The target, a ribbon-helix-helix domain-containing protein from Rhodospirillales: MPPRSKRLSGNATPGESPQIIRNVTVLGQRTSVRLEPEMWDALLDVCRREGRSVHEVCSRIAQAKPPAASLTAAIRVFLLSYFRRAATEQGHARAGHGDGRAGVMERTFPGTPATPLSPPASAVPLPPSS

The starting antibody Fv: VH: QVQLQESGPGLVKPSETLSLTCTVSGFNPFTDESHWVRQAPGKGLEWLGVIPDRGTTYYNTPFTSRLTISVDTSKNQFSLKLSSVTAADTAVYYCARENLINEFHWGQGTLVTVSS VL: EIVLTQSPDFQSVTPKEKVTITCRASQSVGDELHWYQQKPDQSPKLLIKHASTLLSGIPSRFSGSGSGTDFTLTINSLEAEDAATYYCQQIKNYPVTFGQGTKLEIK

Predicted starting complex, target first:
């Protein structure tokens, strides 16, 4: 079932994810936040991992963002930063990044079925997590 | 399905503290907000406050000095304490859960009478 | 604080007729307005969210319209079970506020 808000607006272009509007309480004000379904999933993943509500996470982002940046832009940058800092070379290797395997770009687009990749023949063992 | 149940004493003496608990099943602690609303007999609905699961509590202005709303996430319980009560605080008290798509689910309500 | 003023306070209506209840906000709430039905000795029941979105299980004779400051709840062809008090609620800003209510009686 798609995670849709009934306030979703606009017609989706074929192949694009529509944006979903949800209410978030940001620093004591209810704020309509419009994000793609993939961004909502990522944001809620951060909430689960950090043990914090979406309202708290968005409030902290709102406090930390540059004054000229919109809240939604700041959320997207925050999510990118959060997950990039967790990326490891072994994770890139498991995903086939940078090793010349075909179809990496296509497999990265949203809505594309995941296809498991075989490890490279000379894969380095995973380092222990911190 | 979300289910909410208010519990607590039905009778409170003037000047004492009214204390209520709402037990919620099906609550998403990362997205949902818990509201308290009351309704004096024969009167309209009056919003008291809200707590996001671990976020900042917001109270209606007349209650800011007397009201405390809190959450115990391990028990899926939300609590209301209203200090220094008078007969004007006699009401049916409701808890309500709001999700990110603004669907509200209400408890059945509990009458609290403030009387000597 | 956003004040919601409903009109009328009370209405007695013949079954099968159309009923219109209005809610005016003291400042814009966009579409962040809900409508509730409350029957005696029951908790409020959400009918319409975001001004015009009908909740699942609510009869199609109920509809909502408006945005900004002026909102309308409409009941097309009133049924006897629609006798209740109706409230608007804004969720745009804290504090959350309700209209004073409209009591609807069936003749």
């Amino acid at each position: 079932m798609p995670p849709r808000s009934k306030r979703l607006s606009g017609n989706a272009t074929p192949g694009e994810s529509p944006q979903i509007i949800r209410n978030v309480t940001v620093l004591g004000q209810r704020t309509s936040v419009r994000l793609e379904p993939e961004m909502w999933d990522a944001l809620l993943d951060v909430c689960r991992r950090e043990g914090r509500s979406v309202h708290e996470v968005c409030s902290r982002i709102a406090q930390a963002k540059p004054p000229a940046a919109s809240l939604t832009a700041a959320i997207r940058v925050f999510l990118l930063s959060y997950f990039r800092r967790a990326a490891t070379e072994q994770g890139h290797a498991r995903a086939g990044h940078g090793d010349g395997r075909a179809g990496v770009m296509e497999r990265t687009f949203p809505g594309t079925p995941a296809t498991p990749l075989s490890p490279p023949a000379s894969a380095v063992p995973l380092p222990p997590s911190s | 399905q979300v289910q909410l149940q208010e519990s607590g004493p039905g009778l409170v003496k003037p000047s004492e503290t009214l204390s209520l608990t709402c037990t919620v099943s099906g609550f998403n602690p990362f997205t949902d907000e818990s509201h308290w609303v009351r309704q004096a007999p024969g009167k309209g609905l009056e919003w008291l406050g809200v707590i996001p699961d671990r976020g900042t509590t917001y109270y209606n202005t007349p209650f800011t000095s007397r009201l405390t709303i809190s959450v115990d996430t391990s028990k899926n319980q939300f609590s209301l304490k209203l200090s220094s009560v008078t007969a004007a605080d006699t009401a049916v008290y409701y808890c309500a859960r709001e999700n990110l798509i603004n669907e509200f689910h209400w408890g059945q309500g509990t009458l609290v009478t403030v009387s000597s | 604080e956003i004040v919601l003023t409903q009109s009328p306070d009370f209405q007695s209506v013949t079954p099968k007729e159309k009923v219109t209840i209005t809610c005016r906000a003291s400042q814009s709430v966009g579409d962040e307005l809900h409508w509730y039905q409350q029957k005696p000795d029951q908790s409020p029941k959400l009918l319409i969210k975001h001004a015009s979105t009908l909740l699942s299980g609510i009869p199609s004779r109920f509809s909502g319209s408006g945005s900004g400051t002026d909102f309308t709840l409409t009941i097309n062809s009133l049924e006897a079970e629609d006798a209740a008090t109706y409230y608007c609620q804004q969720i745009k800003n804290y504090p959350v506020t309700f209209g004073q209510g409209t009591k609807l009686e069936i003749k």

The Fv sat across the target's strand residues Arg22, Asn23, Thr25 and Arg30, and a helical patch including Cys47, Arg48 and His55. Numbering is sequential along each chain. Binder residues are marked heavy-chain or light-chain, and all others belong to the target. Every structure and binding effect here was a computational prediction, not a measurement.

The first variant put valine in place of heavy-chain Tyr58, which lay against Thr25 and Gly28 and hydrogen-bonded to the Gly28 backbone. It was predicted to bind much more tightly and became the best design so far. Valine kept only the Gly28 packing, while light-chain Tyr94 gained contact with Gln29. Removing the ring may have relieved crowding at this target loop.

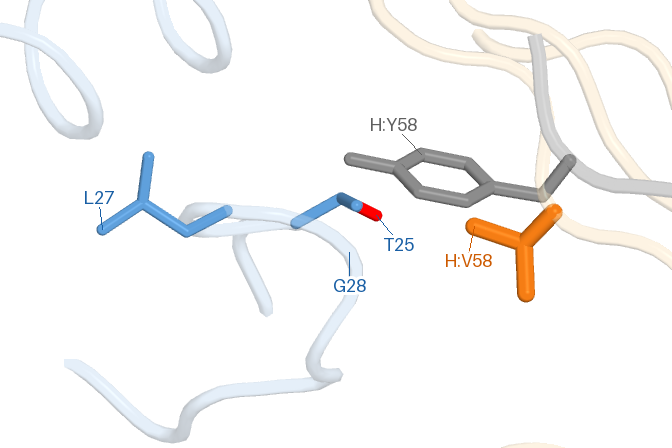
Valine (orange, new) in place of heavy-chain Tyr58 (gray, old), with target Thr25, Leu27 and Gly28 in blue. The close-ups each come from a single predicted structure, whose polar contacts are dashed; a bond that most other predictions lack is treated as absent in the text.

Next came aspartate in place of heavy-chain Glu98, which salt-bridged Arg30, and tyrosine in place of light-chain Glu32, which engaged Arg7, Asn23 and Ser32. The pair was predicted to impair binding. The Arg30 bridge survived, but the tyrosine lacked the Arg7 bridge, and the Fv shifted, losing some packing on His55, Gly28 and Leu44. Either edit could have caused the shift.

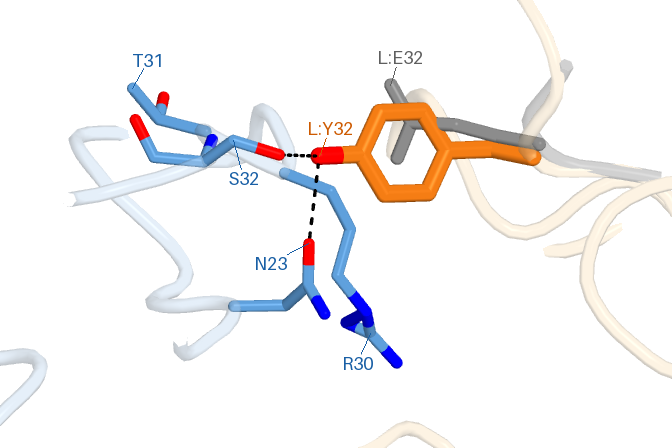
Tyrosine in place of light-chain Glu32 near Asn23, Arg30 and Ser32, with the old binder overlaid on the new pose.

Arginine in place of light-chain Asn93, which grazed Arg30, was paired with histidine in place of light-chain Tyr94, which hydrogen-bonded to Thr25 and Arg30 and touched Gln29. This variant was predicted to bind more weakly. Histidine bonded to the Gly28 backbone but gave up both original hydrogen bonds and the Gln29 contact, probably a poor exchange. The arginine stayed peripheral.

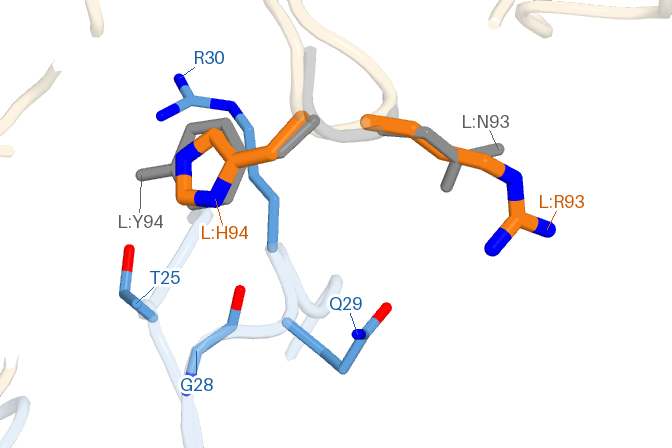
Arginine and histidine in place of light-chain Asn93 and Tyr94, beside Thr25, Gly28, Gln29 and Arg30.

Another variant had leucine in place of heavy-chain Phe30, isoleucine in place of heavy-chain Leu100 and valine in place of light-chain Ile91. The phenylalanine had rested on Cys47, Arg48 and Gly51, the leucine on Arg22 and Leu44, and the isoleucine's backbone had bonded to Arg30. Together the edits were predicted to impair binding. Most contacts persisted, but the Leu44 contact and an Arg7 bridge disappeared, suggesting that shape mattered even among hydrophobic side chains.

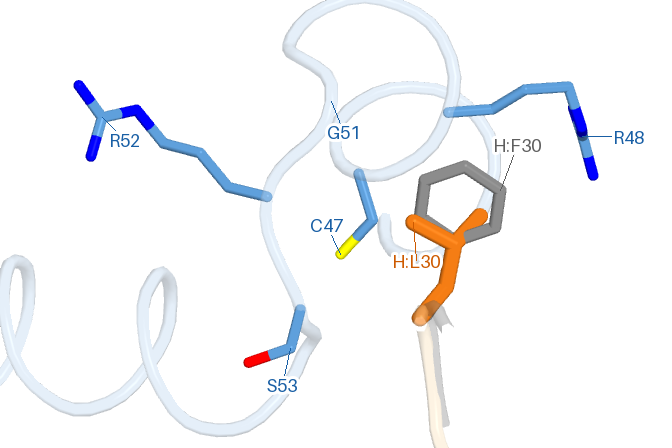
Leucine in place of heavy-chain Phe30, beside Cys47, Arg48 and Gly51.

Aspartate in place of heavy-chain Glu33 shortened a side chain that hydrogen-bonded to Thr25, salt-bridged Arg30 and leaned on His55. This single edit was predicted to impair binding severely. Aspartate made only a hydrogen bond to His55, and heavy-chain Thr31 lost its backbone bond to that histidine. With charge unchanged, lost reach was the likely cause.

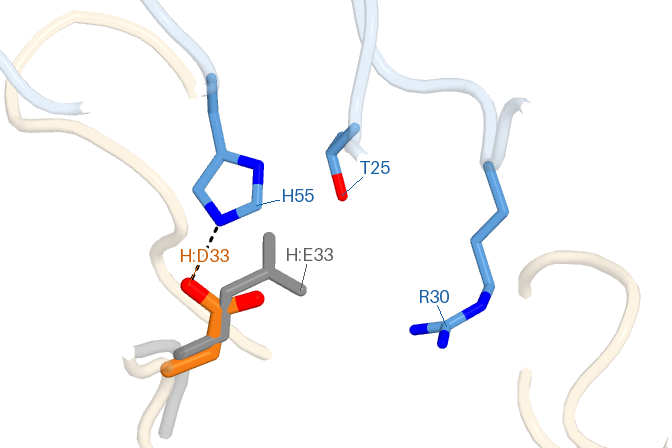
Aspartate in place of heavy-chain Glu33, with Thr25, Arg30 and His55.

Tyrosine in place of heavy-chain Asn102, a hydrogen-bond partner of Asn23, came with histidine in place of light-chain Ile91, whose backbone held Arg30. The result was predicted to bind far more weakly. Tyrosine hardly reached Asn23, and histidine lay against Arg30 without the backbone bond. The two rings may have disrupted the polar network along the strands.

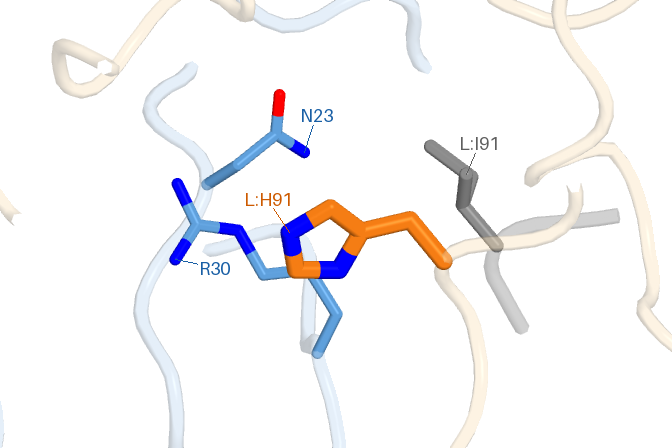
Histidine in place of light-chain Ile91, near Asn23 and Arg30.

A single edit then put tyrosine in place of light-chain Ile91, the same backbone partner of Arg30. It was predicted to impair binding. The backbone now bonded to Asn23 as well, but heavy-chain Asn102 lost its own Asn23 bond, perhaps because the ring disturbed its surroundings.

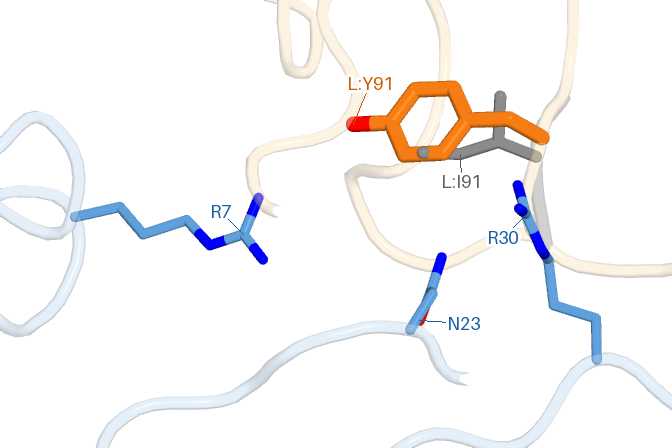
Tyrosine in place of light-chain Ile91, with Arg7, Asn23 and Arg30.

Three heavy-chain edits followed: aspartate in place of Glu33, lysine in place of Arg54 and tryptophan in place of Val58. On the target, the glutamate had engaged Thr25, Arg30 and His55, the arginine the Gly51 backbone, and the valine Gly28. This variant was predicted to bind much more weakly. Aspartate again reached only His55, lysine made no lasting contact, and tryptophan merely brushed Gly28. Judging from its solo result, the aspartate could have accounted for much of the loss.

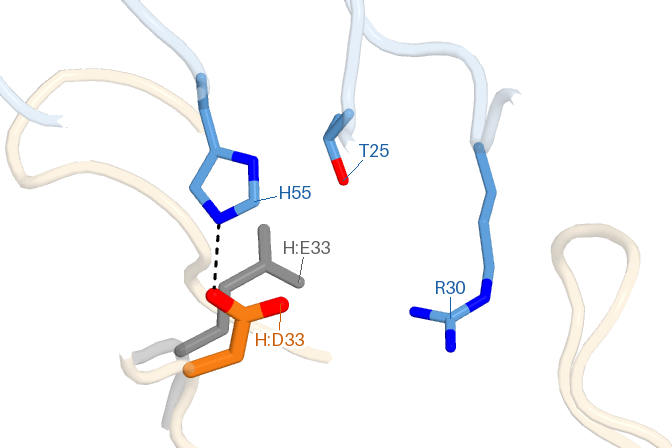
Aspartate in place of heavy-chain Glu33 in this variant, beside Thr25, Arg30 and His55.

Isoleucine in place of heavy-chain Leu100 and valine in place of heavy-chain Ile101 altered two neighbours of Arg22, the former also touching Leu44. With them came leucine in place of light-chain Asp31, which salt-bridged Arg7. The set was predicted to impair binding. Isoleucine again missed Leu44, and both light-chain bridges to Arg7 vanished. Either loss could have contributed.

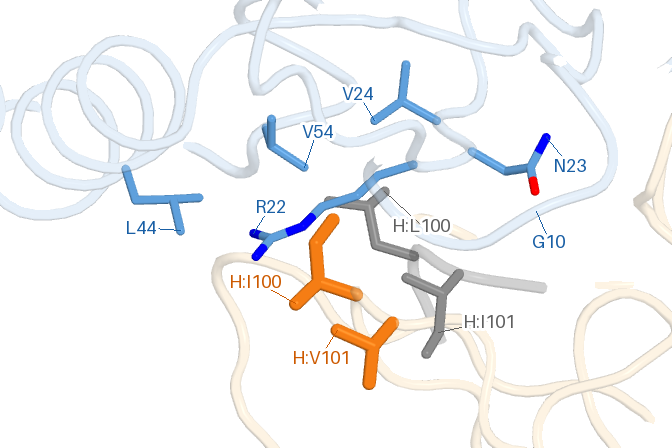
Isoleucine and valine in place of heavy-chain Leu100 and Ile101, near Arg22, Leu44 and Val54.

Methionine in place of heavy-chain Glu33, the partner of Thr25, Arg30 and His55, was combined with aspartate in place of heavy-chain Ile101 and serine in place of light-chain Asn93, which skimmed Arg22 and Arg30 respectively. This variant was predicted to bind more tightly, and all three edits were carried forward. Methionine kept only the His55 packing, aspartate salt-bridged Arg22, and serine remained marginal. The new bridge may have helped, and covering His55 seemed to matter more than charge at heavy-chain position 33, though no edit was isolated.

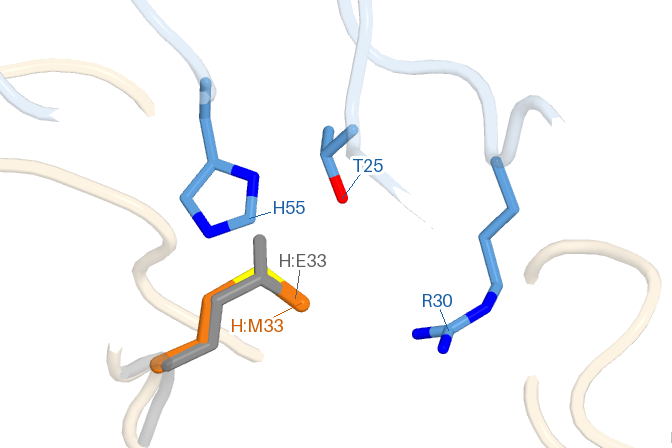
Methionine in place of heavy-chain Glu33, with Thr25, Arg30 and His55.

The next variant had glutamate in place of light-chain Asp31, by now without a stable contact, and threonine in place of light-chain Tyr94, which spanned Thr25, Gly28, Gln29 and Arg30. These edits were predicted to impair binding greatly. Glutamate only grazed Arg7, while threonine retained just the Arg30 packing. It was probably too short to replace the ring and its hydrogen-bonding hydroxyl.

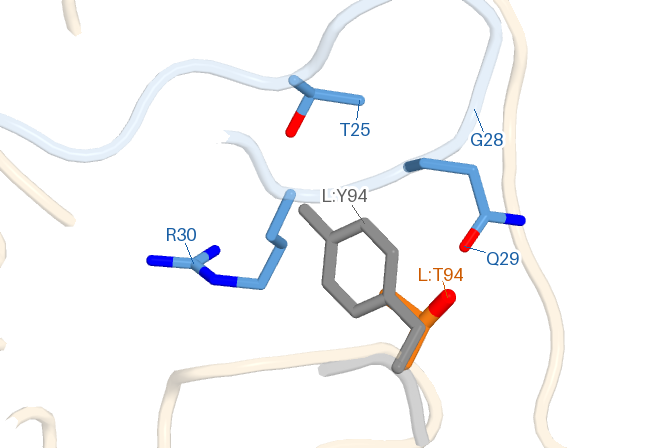
Threonine in place of light-chain Tyr94, beside Thr25, Gly28, Gln29 and Arg30.

Threonine in place of heavy-chain Pro29, which brushed Ser53, accompanied tyrosine in place of the unengaged light-chain Asp31 and arginine in place of light-chain Glu32, which hydrogen-bonded to Asn23 and Ser32. The variant was predicted to bind more weakly. Arginine kept the Ser32 bond but only rested against Asn23, and the other two gained no contacts. Removing two acids and adding a base plausibly suited the region near Lys6 and Arg7 poorly.

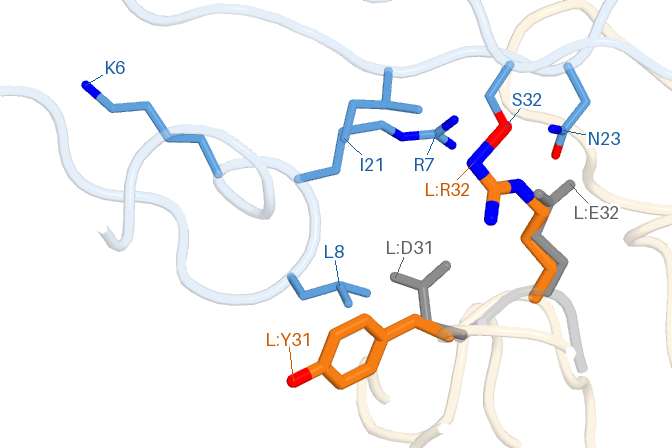
Tyrosine and arginine in place of light-chain Asp31 and Glu32, near Lys6, Arg7, Asn23 and Ser32.

Tryptophan in place of heavy-chain Glu98, the salt-bridge partner of Arg30, was tried alone. It was predicted to impair binding sharply. The indole lay against Arg30 but could not balance its charge, and its bulk may explain why contacts with Leu44 and Gln29 were lost elsewhere.

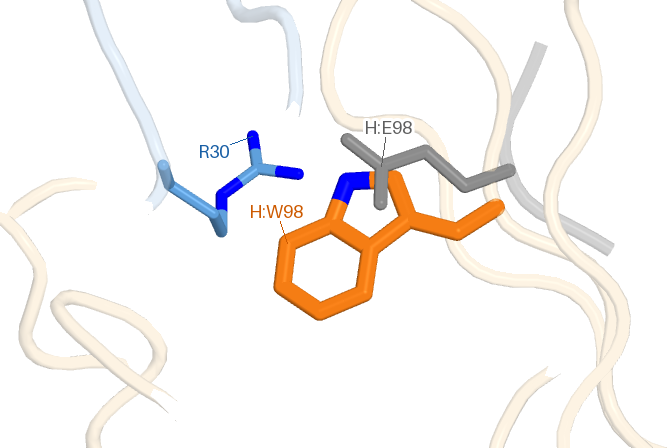
Tryptophan in place of heavy-chain Glu98, beside Arg30.

Asparagine in place of heavy-chain Arg54, then lightly touching Gly51 and Glu56, was paired with leucine in place of light-chain Ile91, backbone-bonded to Arg30. Binding was predicted to stay about the same, and neither edit was kept. Asparagine found no regular partner, while leucine preserved the bond and added packing on Arg30. A similarly sized aliphatic residue was apparently tolerated there.

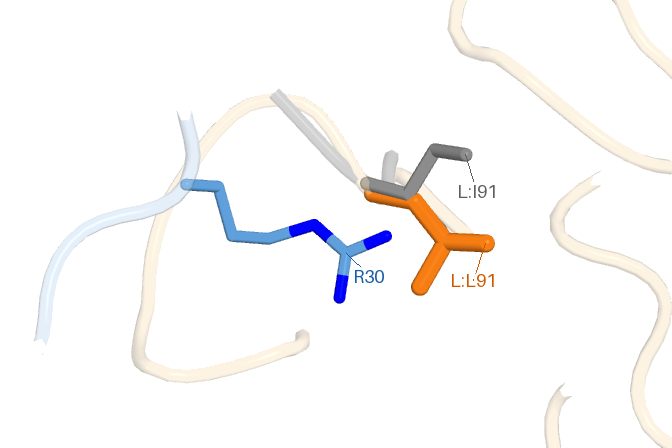
Leucine in place of light-chain Ile91, beside Arg30.

Then came valine in place of heavy-chain Gly55, which had no consistent contact, and aspartate in place of heavy-chain Asn102, which touched Asn23 and bonded to its backbone. The pair was predicted to improve binding, giving a new best design so far. Valine met Glu56, as did heavy-chain Asp53, and the new aspartate bridged Lys6 and Arg30 while hydrogen-bonding to Asn23. Together these gains presumably outweighed losing the Arg22 bridge and the hydrogen bond from light-chain Tyr94 to Arg30.

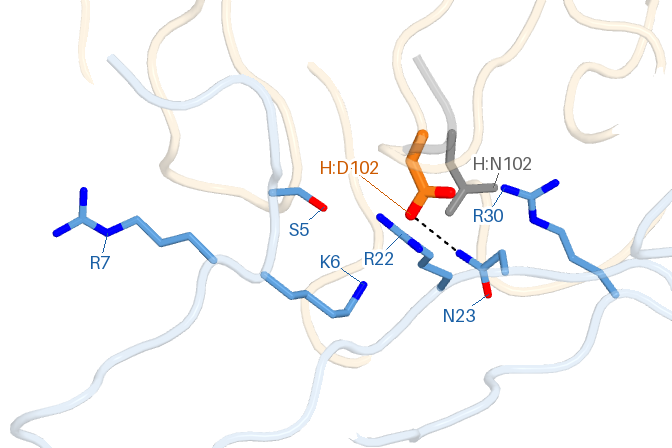
Aspartate in place of heavy-chain Asn102, with Lys6, Arg22, Asn23 and Arg30.

A further variant put serine in place of heavy-chain Arg54, which sat near the like-charged Arg52, arginine in place of heavy-chain Val55, which touched Glu56, and tryptophan in place of light-chain Leu54, which lay off the interface. It was predicted to bind about equally well and was not adopted. The new arginine bridged Glu56 but approached Arg52 and Arg60, so attraction and repulsion may have cancelled. Serine and tryptophan made no stable contacts.

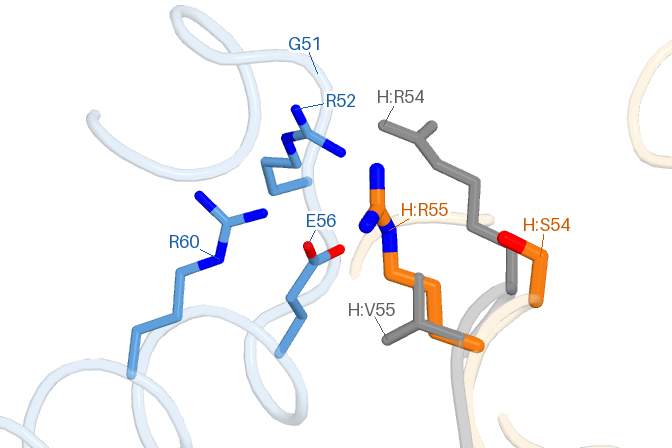
Serine and arginine in place of heavy-chain Arg54 and Val55, near Arg52, Glu56 and Arg60.

The best design overall carried heavy-chain Met33, Val55, Val58, Asp101 and Asp102 plus light-chain Ser93, and was predicted to bind far more tightly than the start: VH: QVQLQESGPGLVKPSETLSLTCTVSGFNPFTDMSHWVRQAPGKGLEWLGVIPDRVTTVYNTPFTSRLTISVDTSKNQFSLKLSSVTAADTAVYYCARENLDDEFHWGQGTLVTVSS VL: EIVLTQSPDFQSVTPKEKVTITCRASQSVGDELHWYQQKPDQSPKLLIKHASTLLSGIPSRFSGSGSGTDFTLTINSLEAEDAATYYCQQIKSYPVTFGQGTKLEIK

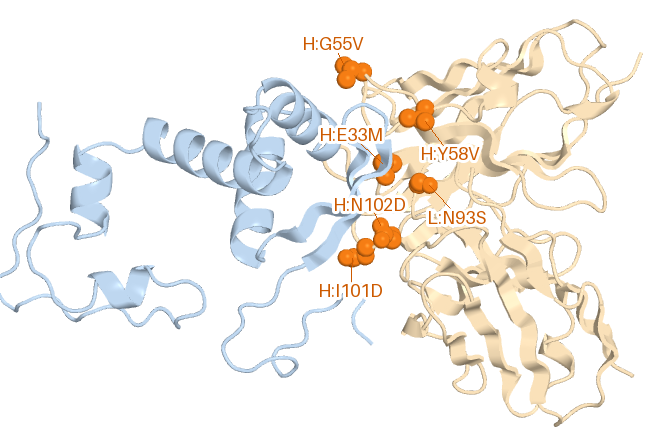
The final complex, with the target pale blue, the binder pale orange and side chains that differ from the start as orange spheres.

The predictions favored acids facing the target's basic residues, with heavy-chain Glu98 and Asp102 converging on Arg30, and light-chain Glu32 bonding to nearby Asn23. They also favored the full ring of light-chain Tyr94 across Thr25, Gln29 and Arg30, a compact residue at heavy-chain 58, and isoleucine or leucine at light-chain 91. On the helical side, the preferred design had heavy-chain Phe30 against Cys47 and Arg48, heavy-chain Leu100 reaching Leu44, heavy-chain Val55 on Glu56, and a side chain at heavy-chain 33 long enough to cover His55.

The clearest things to avoid, each predicted from a single edit, were aspartate at heavy-chain 33, tyrosine at heavy-chain 58, tryptophan at heavy-chain 98 and tyrosine at light-chain 91. Shrinking light-chain Tyr94, replacing light-chain Glu32 and using isoleucine at heavy-chain 100 also looked unfavorable, though these were seen only alongside other edits.